Shaping a minibinder for a bacterial Aha1-like protein

A tryptophan on a target helix offers its broad ring to several binder side chains at once. It belongs to a bacterial Activator of Hsp90 ATPase homolog 1-like protein, faced here by an 87-residue minibinder. All structures and binding outcomes that follow are computed, not measured.

Target: MFHDFELKGVSKDGEALTLEFVIPWGQVWNPVVLEYQIIVELSGCRDLLCEFFVFKDYEANKSKPLALQETEKRITNDPQTLAKLGLEVQSYTYTTPDIYVLHCNSSKEIAGGELTFTVTDYQIFNDNGEPLTLGKLKQWASQWWDSIQEMWDEQKK

Starting binder: SNTPEEELRNKKDFTLEAYRLIYEARKAAEKYAGDPEEVARRIDSLMDELEKLFEKYSKKIDDKDKAIEIKHKHYSYLLNLKRIVLR

Predicted complex (target, then binder):
């Protein structure tokens, strides 16, 4: 559902956490979807932590097979640092009652990571400030997969 | 060297083929949900396929750093999925 959402902005004010995502498939893959940014406002956020892995000596080794490259674990709870990691959501886990873990991939020197936070409530908005539901996001994700299938079929021609 | 149109097409083609590997990994995780070692083996094979795709497309894409970024993004996805499955 949140597949391929790129985390571009993070701000935290007390227990209020705002996540800004860019939707990469609205621009290139589905021209009918004109909304390229989603804002998620979270309340009751008491904890925020990211564990992520960094490839050692990435620039020197980036053309070699990744299986030969070493990583090291890093952690952060700093919103400005999080916004710069290039995290893209691939899935999430909800642990009762209030804990979410976003499982993220990335590119370049970041091998991926997990963004963990607590939350009691949330709201989702488009970049015009209009509310969105999870059902609408699921509908967009389904339309995106249909578009991908069409592109795969066209690519084989 | 590529025209701008050829360069965009080659980047798009690599991304689409890499994304098919992601799709196959997700399908394997669903189909073999009771057998995490089987899922992990299939993800390893898809990682090998991704390296082969990179070898193919690194010759076609002029922007070598971008080709590397495409590979690393999808490899990172596959690696994280394997970690989740084996947890």
């Amino acid at each position: 559902m949140f597949h391929d959402f790129e985390l571009k902005g993070v701000s935290k004010d007390g227990e209020a956490l705002t996540l800004e995502f860019v939707i990469p498939w609205g621009q290139v893959w589905n021209p009918v979807v004109l909304e390229y940014q989603i804002i998620v406002e979270l309340s009751g956020c008491r904890d925020l932590l990211c564990e992520f892995f960094v490839f050692k000596d990435y620039e020197a080794n980036k053309s070699k097979p990744l299986a030969l490259q070493e990583t090291e674990k890093r952690i952060t709870n700093d919103p400005q640092t999080l916004a710069k990691l290039g995290l893209e959501v691939q899935s999430y886990t909800y642990t009762t009652p209030d804990i979410y873990v976003l499982h993220c991939n990335s590119s370049k020197e970041i091998a991926g990571g997990e963004l963990t936070f607590t939350v009691t409530d949330y709201q989702i908005f488009n970049d015009n400030g209009e509310p969105l539901t999870l059902g609408k996001l699921k509908q967009w994700a389904s339309q995106w997969w249909d578009s991908i299938q069409e592109m795969w079929d066209e690519q084989k021609k | 060297s590529n025209t701008p149109e050829e360069e965009l097409r080659n980047k798009k083609d690599f991304t689409l083929e890499a994304y098919r590997l992601i799709y196959e990994a997700r399908k394997a995780a669903e189909k073999y949900a009771g057998d995490p070692e089987e899922v992990a083996r299939r993800i390893d094979s898809l990682m090998d396929e991704l390296e082969k795709l990179f070898e193919k497309y690194s010759k076609k894409i002029d922007d070598k750093d971008k080709a590397i970024e495409i590979k690393h993004k999808h490899y990172s996805y596959l690696l994280n999925l394997k970690r989740i499955v084996l947890r």

That tryptophan is Trp152, and the binder's first helix meets it with Leu16, Tyr19, Arg20 and Tyr23. The second helix touches the target's Pro65 and Leu66, while the third crosses its strands and loops. Each mutant is compared with the working design, the best so far.

What happens with D48E and L79F? Result: the mutant is predicted to bind more tightly and becomes the working design. Position 48 makes no steady contact either way. Nor did Leu79, in the third helix, but Phe79 reaches the target's Phe53, Ala111 and Gly112. The larger ring is the likelier contributor, though it is not tested alone.

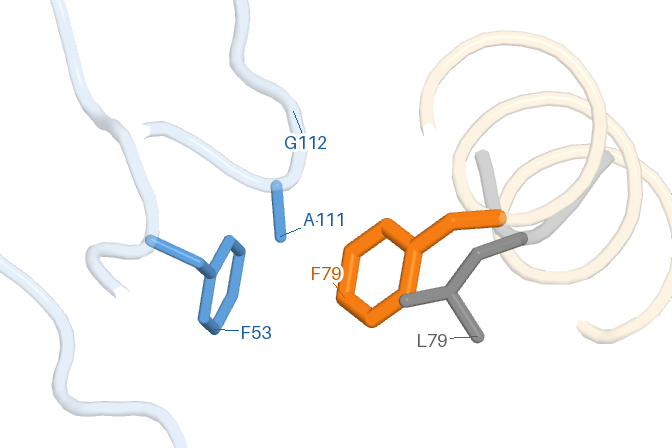
L79F, with the old side chain gray, the new one orange, and target residues Phe53, Ala111 and Gly112 blue. The close-ups each come from a single predicted structure, whose polar contacts are dashed; a bond that most other predictions lack is treated as absent in the text.

How do E51I and N80L fare? Result: they score below the working design. The binder's Glu51 hydrogen-bonded to the backbone of target Leu66, and its Asn80 to target Gln90 and the backbones of Cys104 and Gly113. Hydrocarbon side chains cannot replace these bonds, which may explain the decline, although Leu80 rests against target His103 and Cys104.

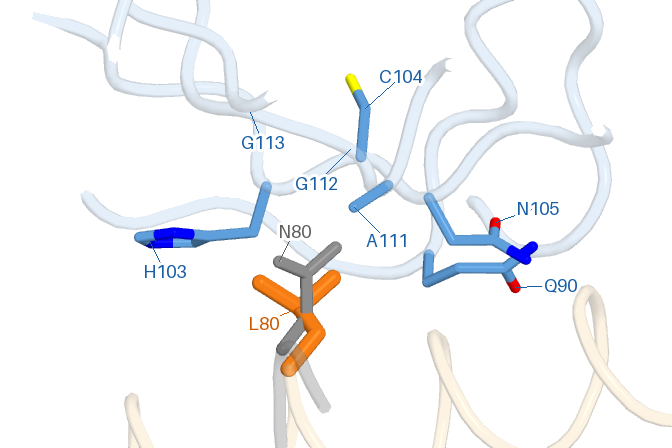
N80L near target Gln90, His103, Cys104 and Gly113.

What about H72L, Y75Q and R83K, all in the third helix? Result: predicted binding weakens. Leu72 lacks the histidine's hydrogen bonds to target Tyr58 and the Lys62 backbone. Gln75 gains a bond to the target's Leu66 backbone but leaves Phe55 and Ala67. Lys83 keeps the salt bridge to target Glu114 but leaves Phe53. Any of these losses could matter.

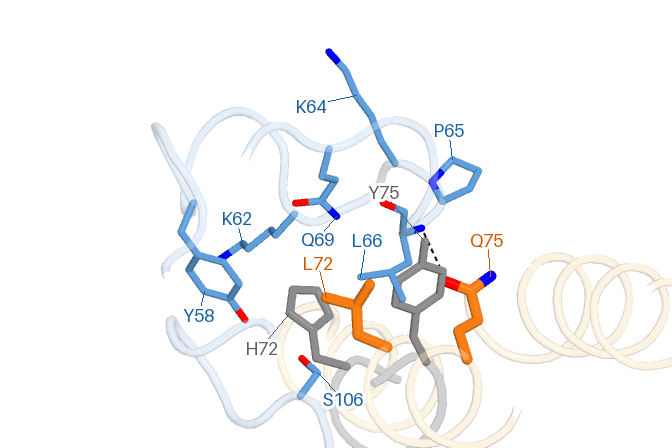
H72L and Y75Q near target Tyr58, Lys62 and Leu66.

Suppose we try K12W, F54H and E69L? Result: the mutant is far less likely to bind, by the model. Position 12 shifts from the target's Trp29 to Gln27 and Val28, while positions 54 and 69 were only marginally engaged. These contacts hardly explain so large a drop.

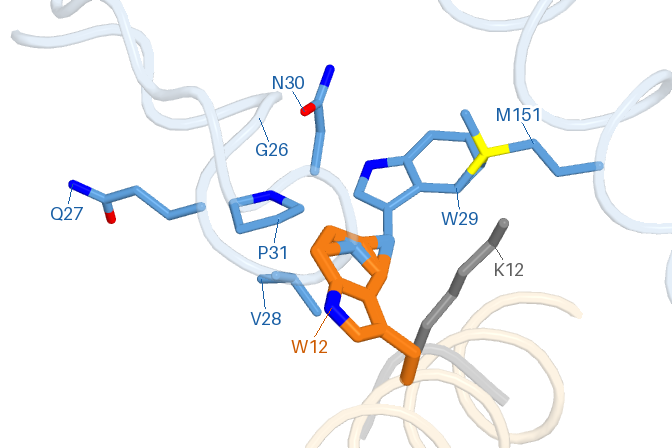
K12W near target Gln27, Val28 and Trp29.

Where do L16I, R20K and E51D lead? Result: the mutant scores below the working design. Ile16 keeps the leucine's neighbors and adds target Trp29, and Lys20 stays on Trp152. The shorter Asp51 loses the bond to the target's Leu66 backbone, a possible cost in this mutant.

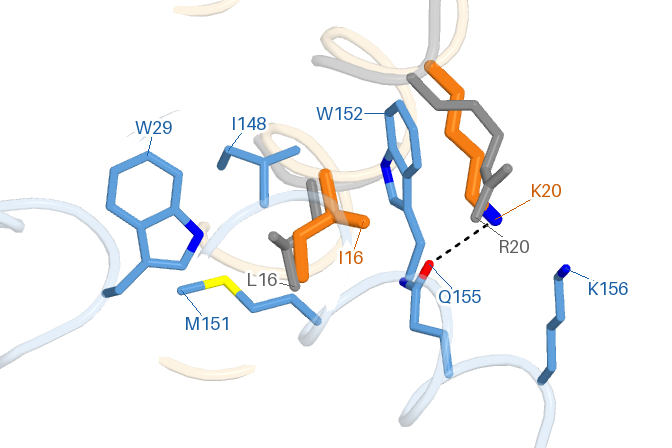
L16I and R20K near target Trp29, Met151 and Trp152.

What follows from M47V, F54K and K71R? Result: tighter binding is predicted, and all three are carried forward. Val47 and Lys54, in the second helix, only graze the target. Lys71 bonded to the backbone of target Lys64, whereas Arg71 reaches that of Lys62 too. Arginine's branched tip, rich in hydrogen-bond donors, plausibly suits these backbone oxygens.

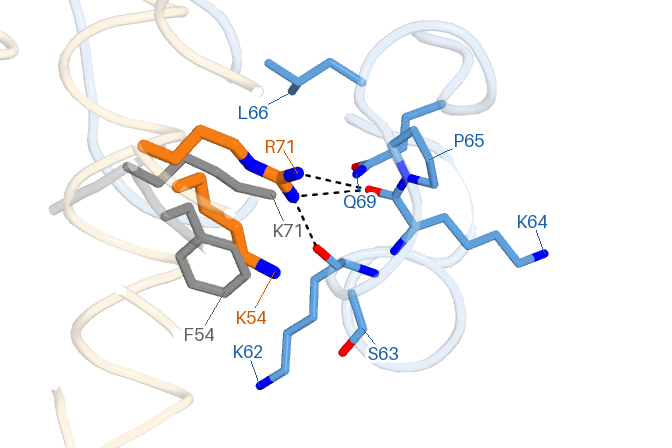
K71R and F54K near target Lys62, Ser63 and Lys64.

How does the model judge E51L with R87Y? Result: the pair scores far below the working design. Leu51 gives up the target's Pro65 and the Leu66 backbone bond. Tyr87, at the binder's tail, cannot keep arginine's salt bridge to target Glu114.

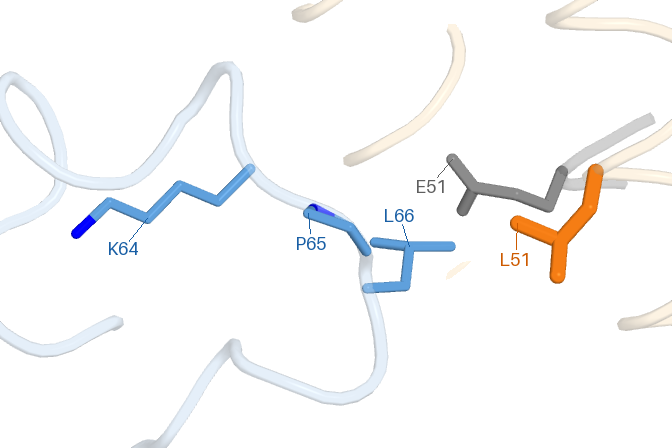
E51L near target Pro65 and Leu66.

And E51L with R20K and R71V? Result: predicted binding is much weaker. Lys20 still lies on target Trp152, but Leu51 and Val71 merely brush Leu66. Both positions lose their backbone bonds, suggesting that this stretch of the target needs polar partners.

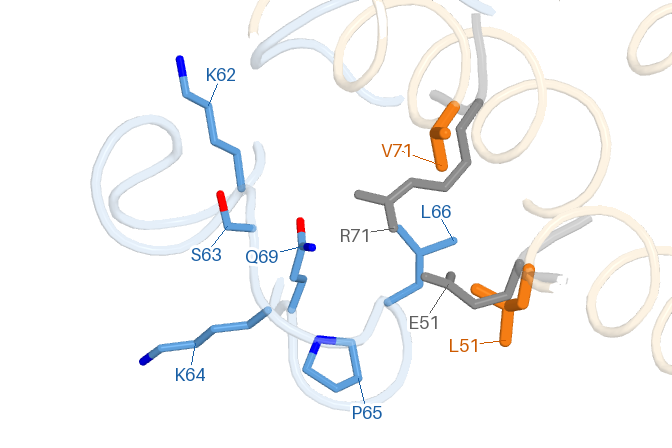
R71V and E51L near target Lys62, Lys64 and Leu66.

What do D13Y, Y75D and N80L do? Result: the mutant is far less likely to bind, by the model, which cannot place it reliably. Its new contacts are therefore unknown. Asp13 was peripheral, but we can suspect the loss of Asn80's hydrogen bonds, or a charge where Tyr75 covered the target's nonpolar Phe55 and Leu66.

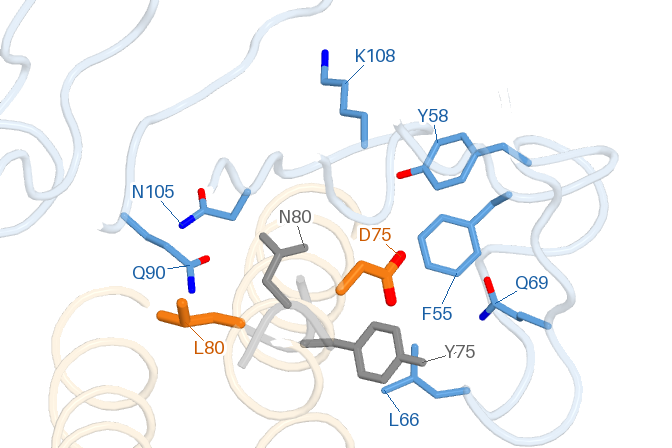
N80L and Y75D, laid onto the earlier design's pose, near target Phe55, Leu66 and Gln90.

What comes of L16W and Y75M? Result: the mutant is predicted to bind much more weakly. Trp16 reaches target Ile148 but loses Gln155 and the backbone hydrogen bond with Trp152. Met75 keeps target Leu66 but not Phe55. Both remain hydrophobic, so shape seems to matter.

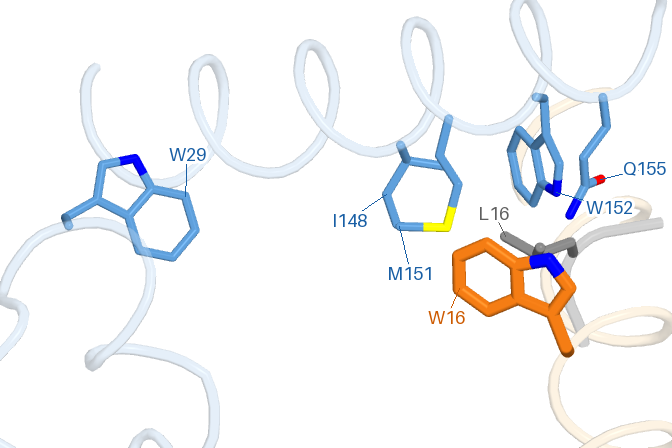
L16W near target Ile148, Met151 and Trp152.

How about F79I and R87Y? Result: the mutant scores about level with the working design, which stays. Ile79 loses target Phe53 and Ala111, and Tyr87 loses Glu114. Neither residue replaced seems indispensable here, which tempers the credit given to Phe79 and points to E51L in the earlier pairing with R87Y.

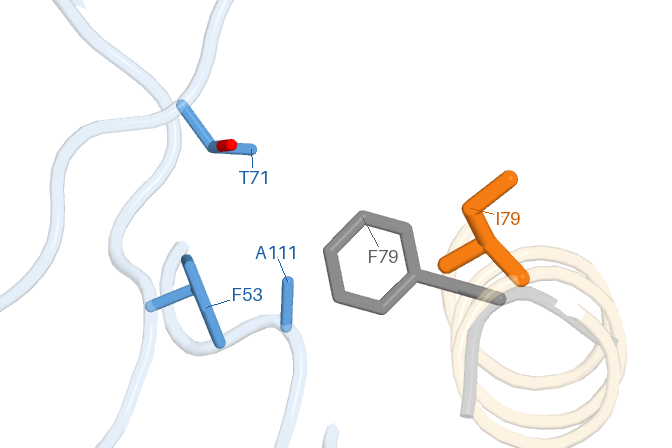
F79I near target Phe53 and Ala111.

What is the effect of T15I, Y23D and E51D? Result: the mutant scores above the working design and replaces it. Ile15 offers target Trp29 a more hydrophobic surface than threonine did. Asp23 keeps target Trp152 but leaves Trp145, which the binder's Tyr19 now touches. This time Asp51 keeps the backbone bond to target Leu66 and also packs against it. Aspartate's fit apparently depends on its surroundings, and no single edit can claim the gain.

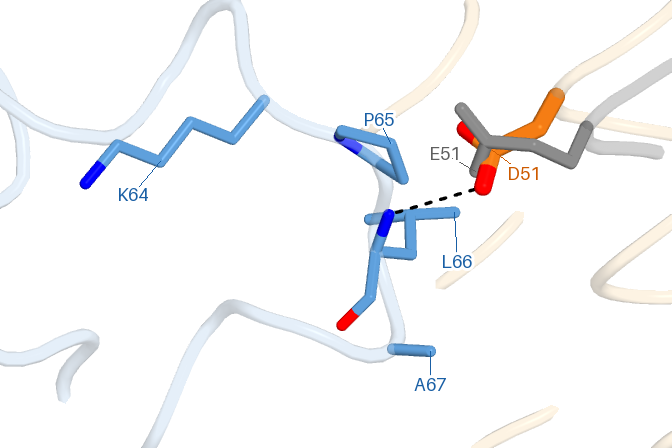
E51D near target Pro65 and Leu66.

What if we make D13H and R87K? Result: predicted binding is essentially unchanged, and neither is kept. Position 13 still only skims target Gln155. Lys87 loses the salt bridge to target Glu114, which again appears to matter little.

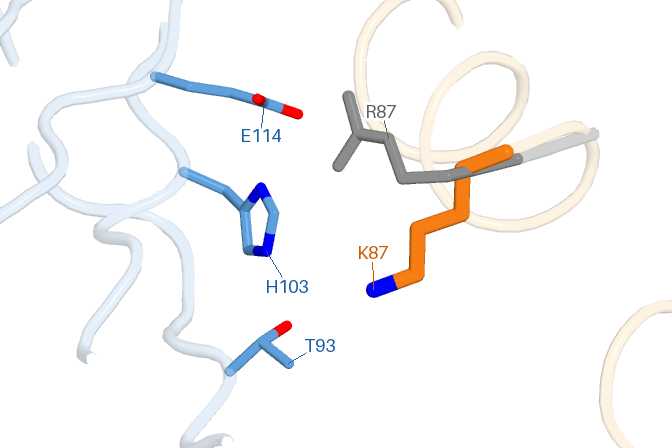
R87K near target His103 and Glu114.

How do E17W, L50V and R83F compare? Result: the model expects weaker binding. Trp17 settles against target Gln155, and Val50 loses a faint touch on Leu66. Position 83 moves from target Phe53 to Glu114, perhaps unfavorably, since it puts a nonpolar ring beside a charge.

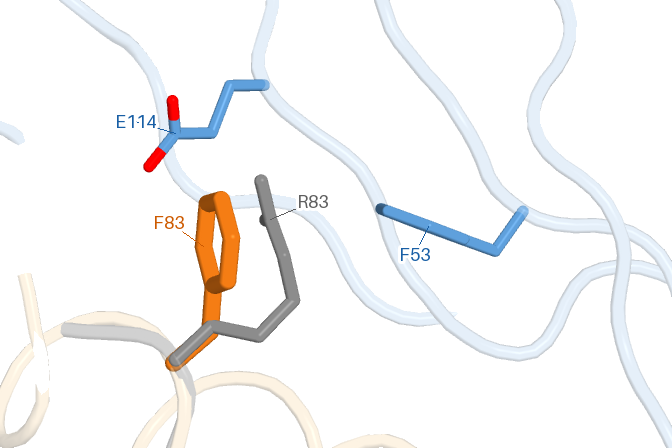
R83F near target Phe53 and Glu114.

What about D13E, E17K and I68E? Result: this mutant is less likely to bind, by the model. Glu13 gains a backbone hydrogen bond with target Gln155, while position 17 stays marginal. Glu68 keeps target Ser63 but loses Lys62, forming no salt bridge. Isoleucine may better suit that lysine's hydrocarbon stem.

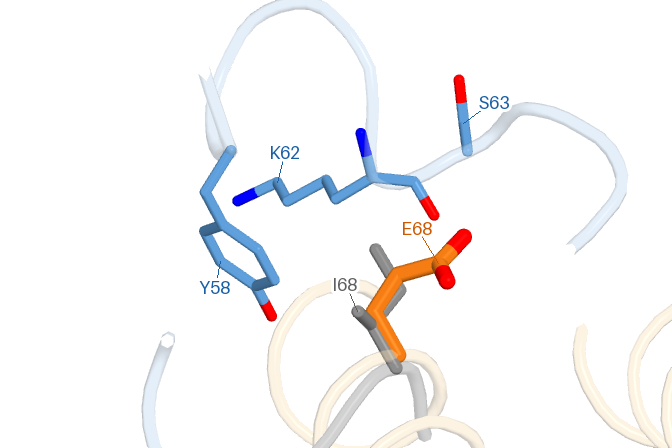
I68E near target Tyr58, Lys62 and Ser63.

What happens with L16I and R71Y? Result: the pair scores far below the working design. Ile16 keeps the leucine's packing but loses the backbone bond with target Trp152. Tyr71 trades bonds to the target's Lys62 and Lys64 backbones for one to Leu66, and the binder's Asp51 loses its own bond there. Disruption of that network is a plausible cause.

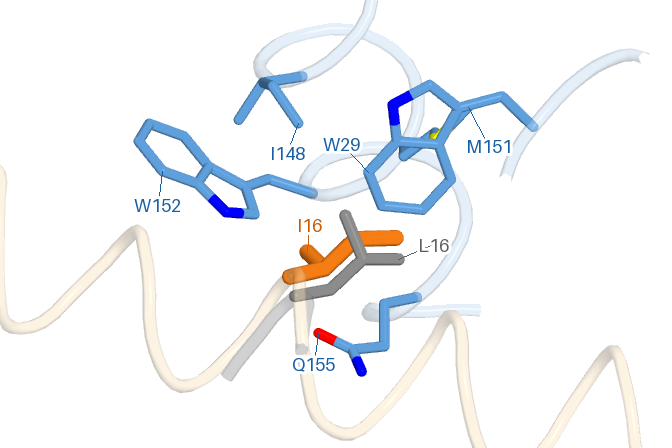
L16I near target Trp29, Met151 and Trp152.

The best design overall carries T15I, Y23D, M47V, D48E, E51D, F54K, K71R and L79F. It scores far above the start, with a confidently predicted interface.

Final binder: SNTPEEELRNKKDFILEAYRLIDEARKAAEKYAGDPEEVARRIDSLVEELDKLKEKYSKKIDDKDKAIEIRHKHYSYLFNLKRIVLR

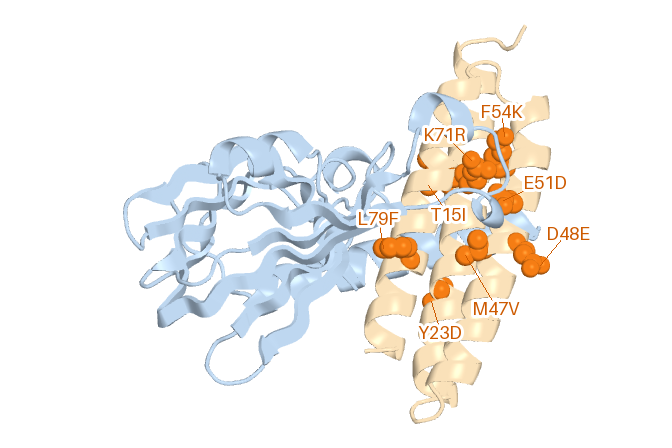
The final complex, target pale blue and binder pale orange, with side chains that differ from the start as orange spheres.

What does this target want? The predictions favor hydrophobic residues at binder positions 15 and 16, particularly Leu16, against its Trp29 and Trp152. Along its backbone from Lys62 to Leu66, they favor hydrogen bonding from Arg71 and an acidic residue at 51, with Ile68 and His72 packed nearby. Further along, they favor Tyr75 over target Phe55 and Leu66, Asn80 bonding to Gln90 and the neighboring backbone, and Arg83 on Phe53. Binder positions 79 and 87 look more tolerant. Since every mutant combines edits, these preferences are inferences, but the clearest things to avoid are hydrophobic replacements at 51, 71 and 80, and losing the ring at 75.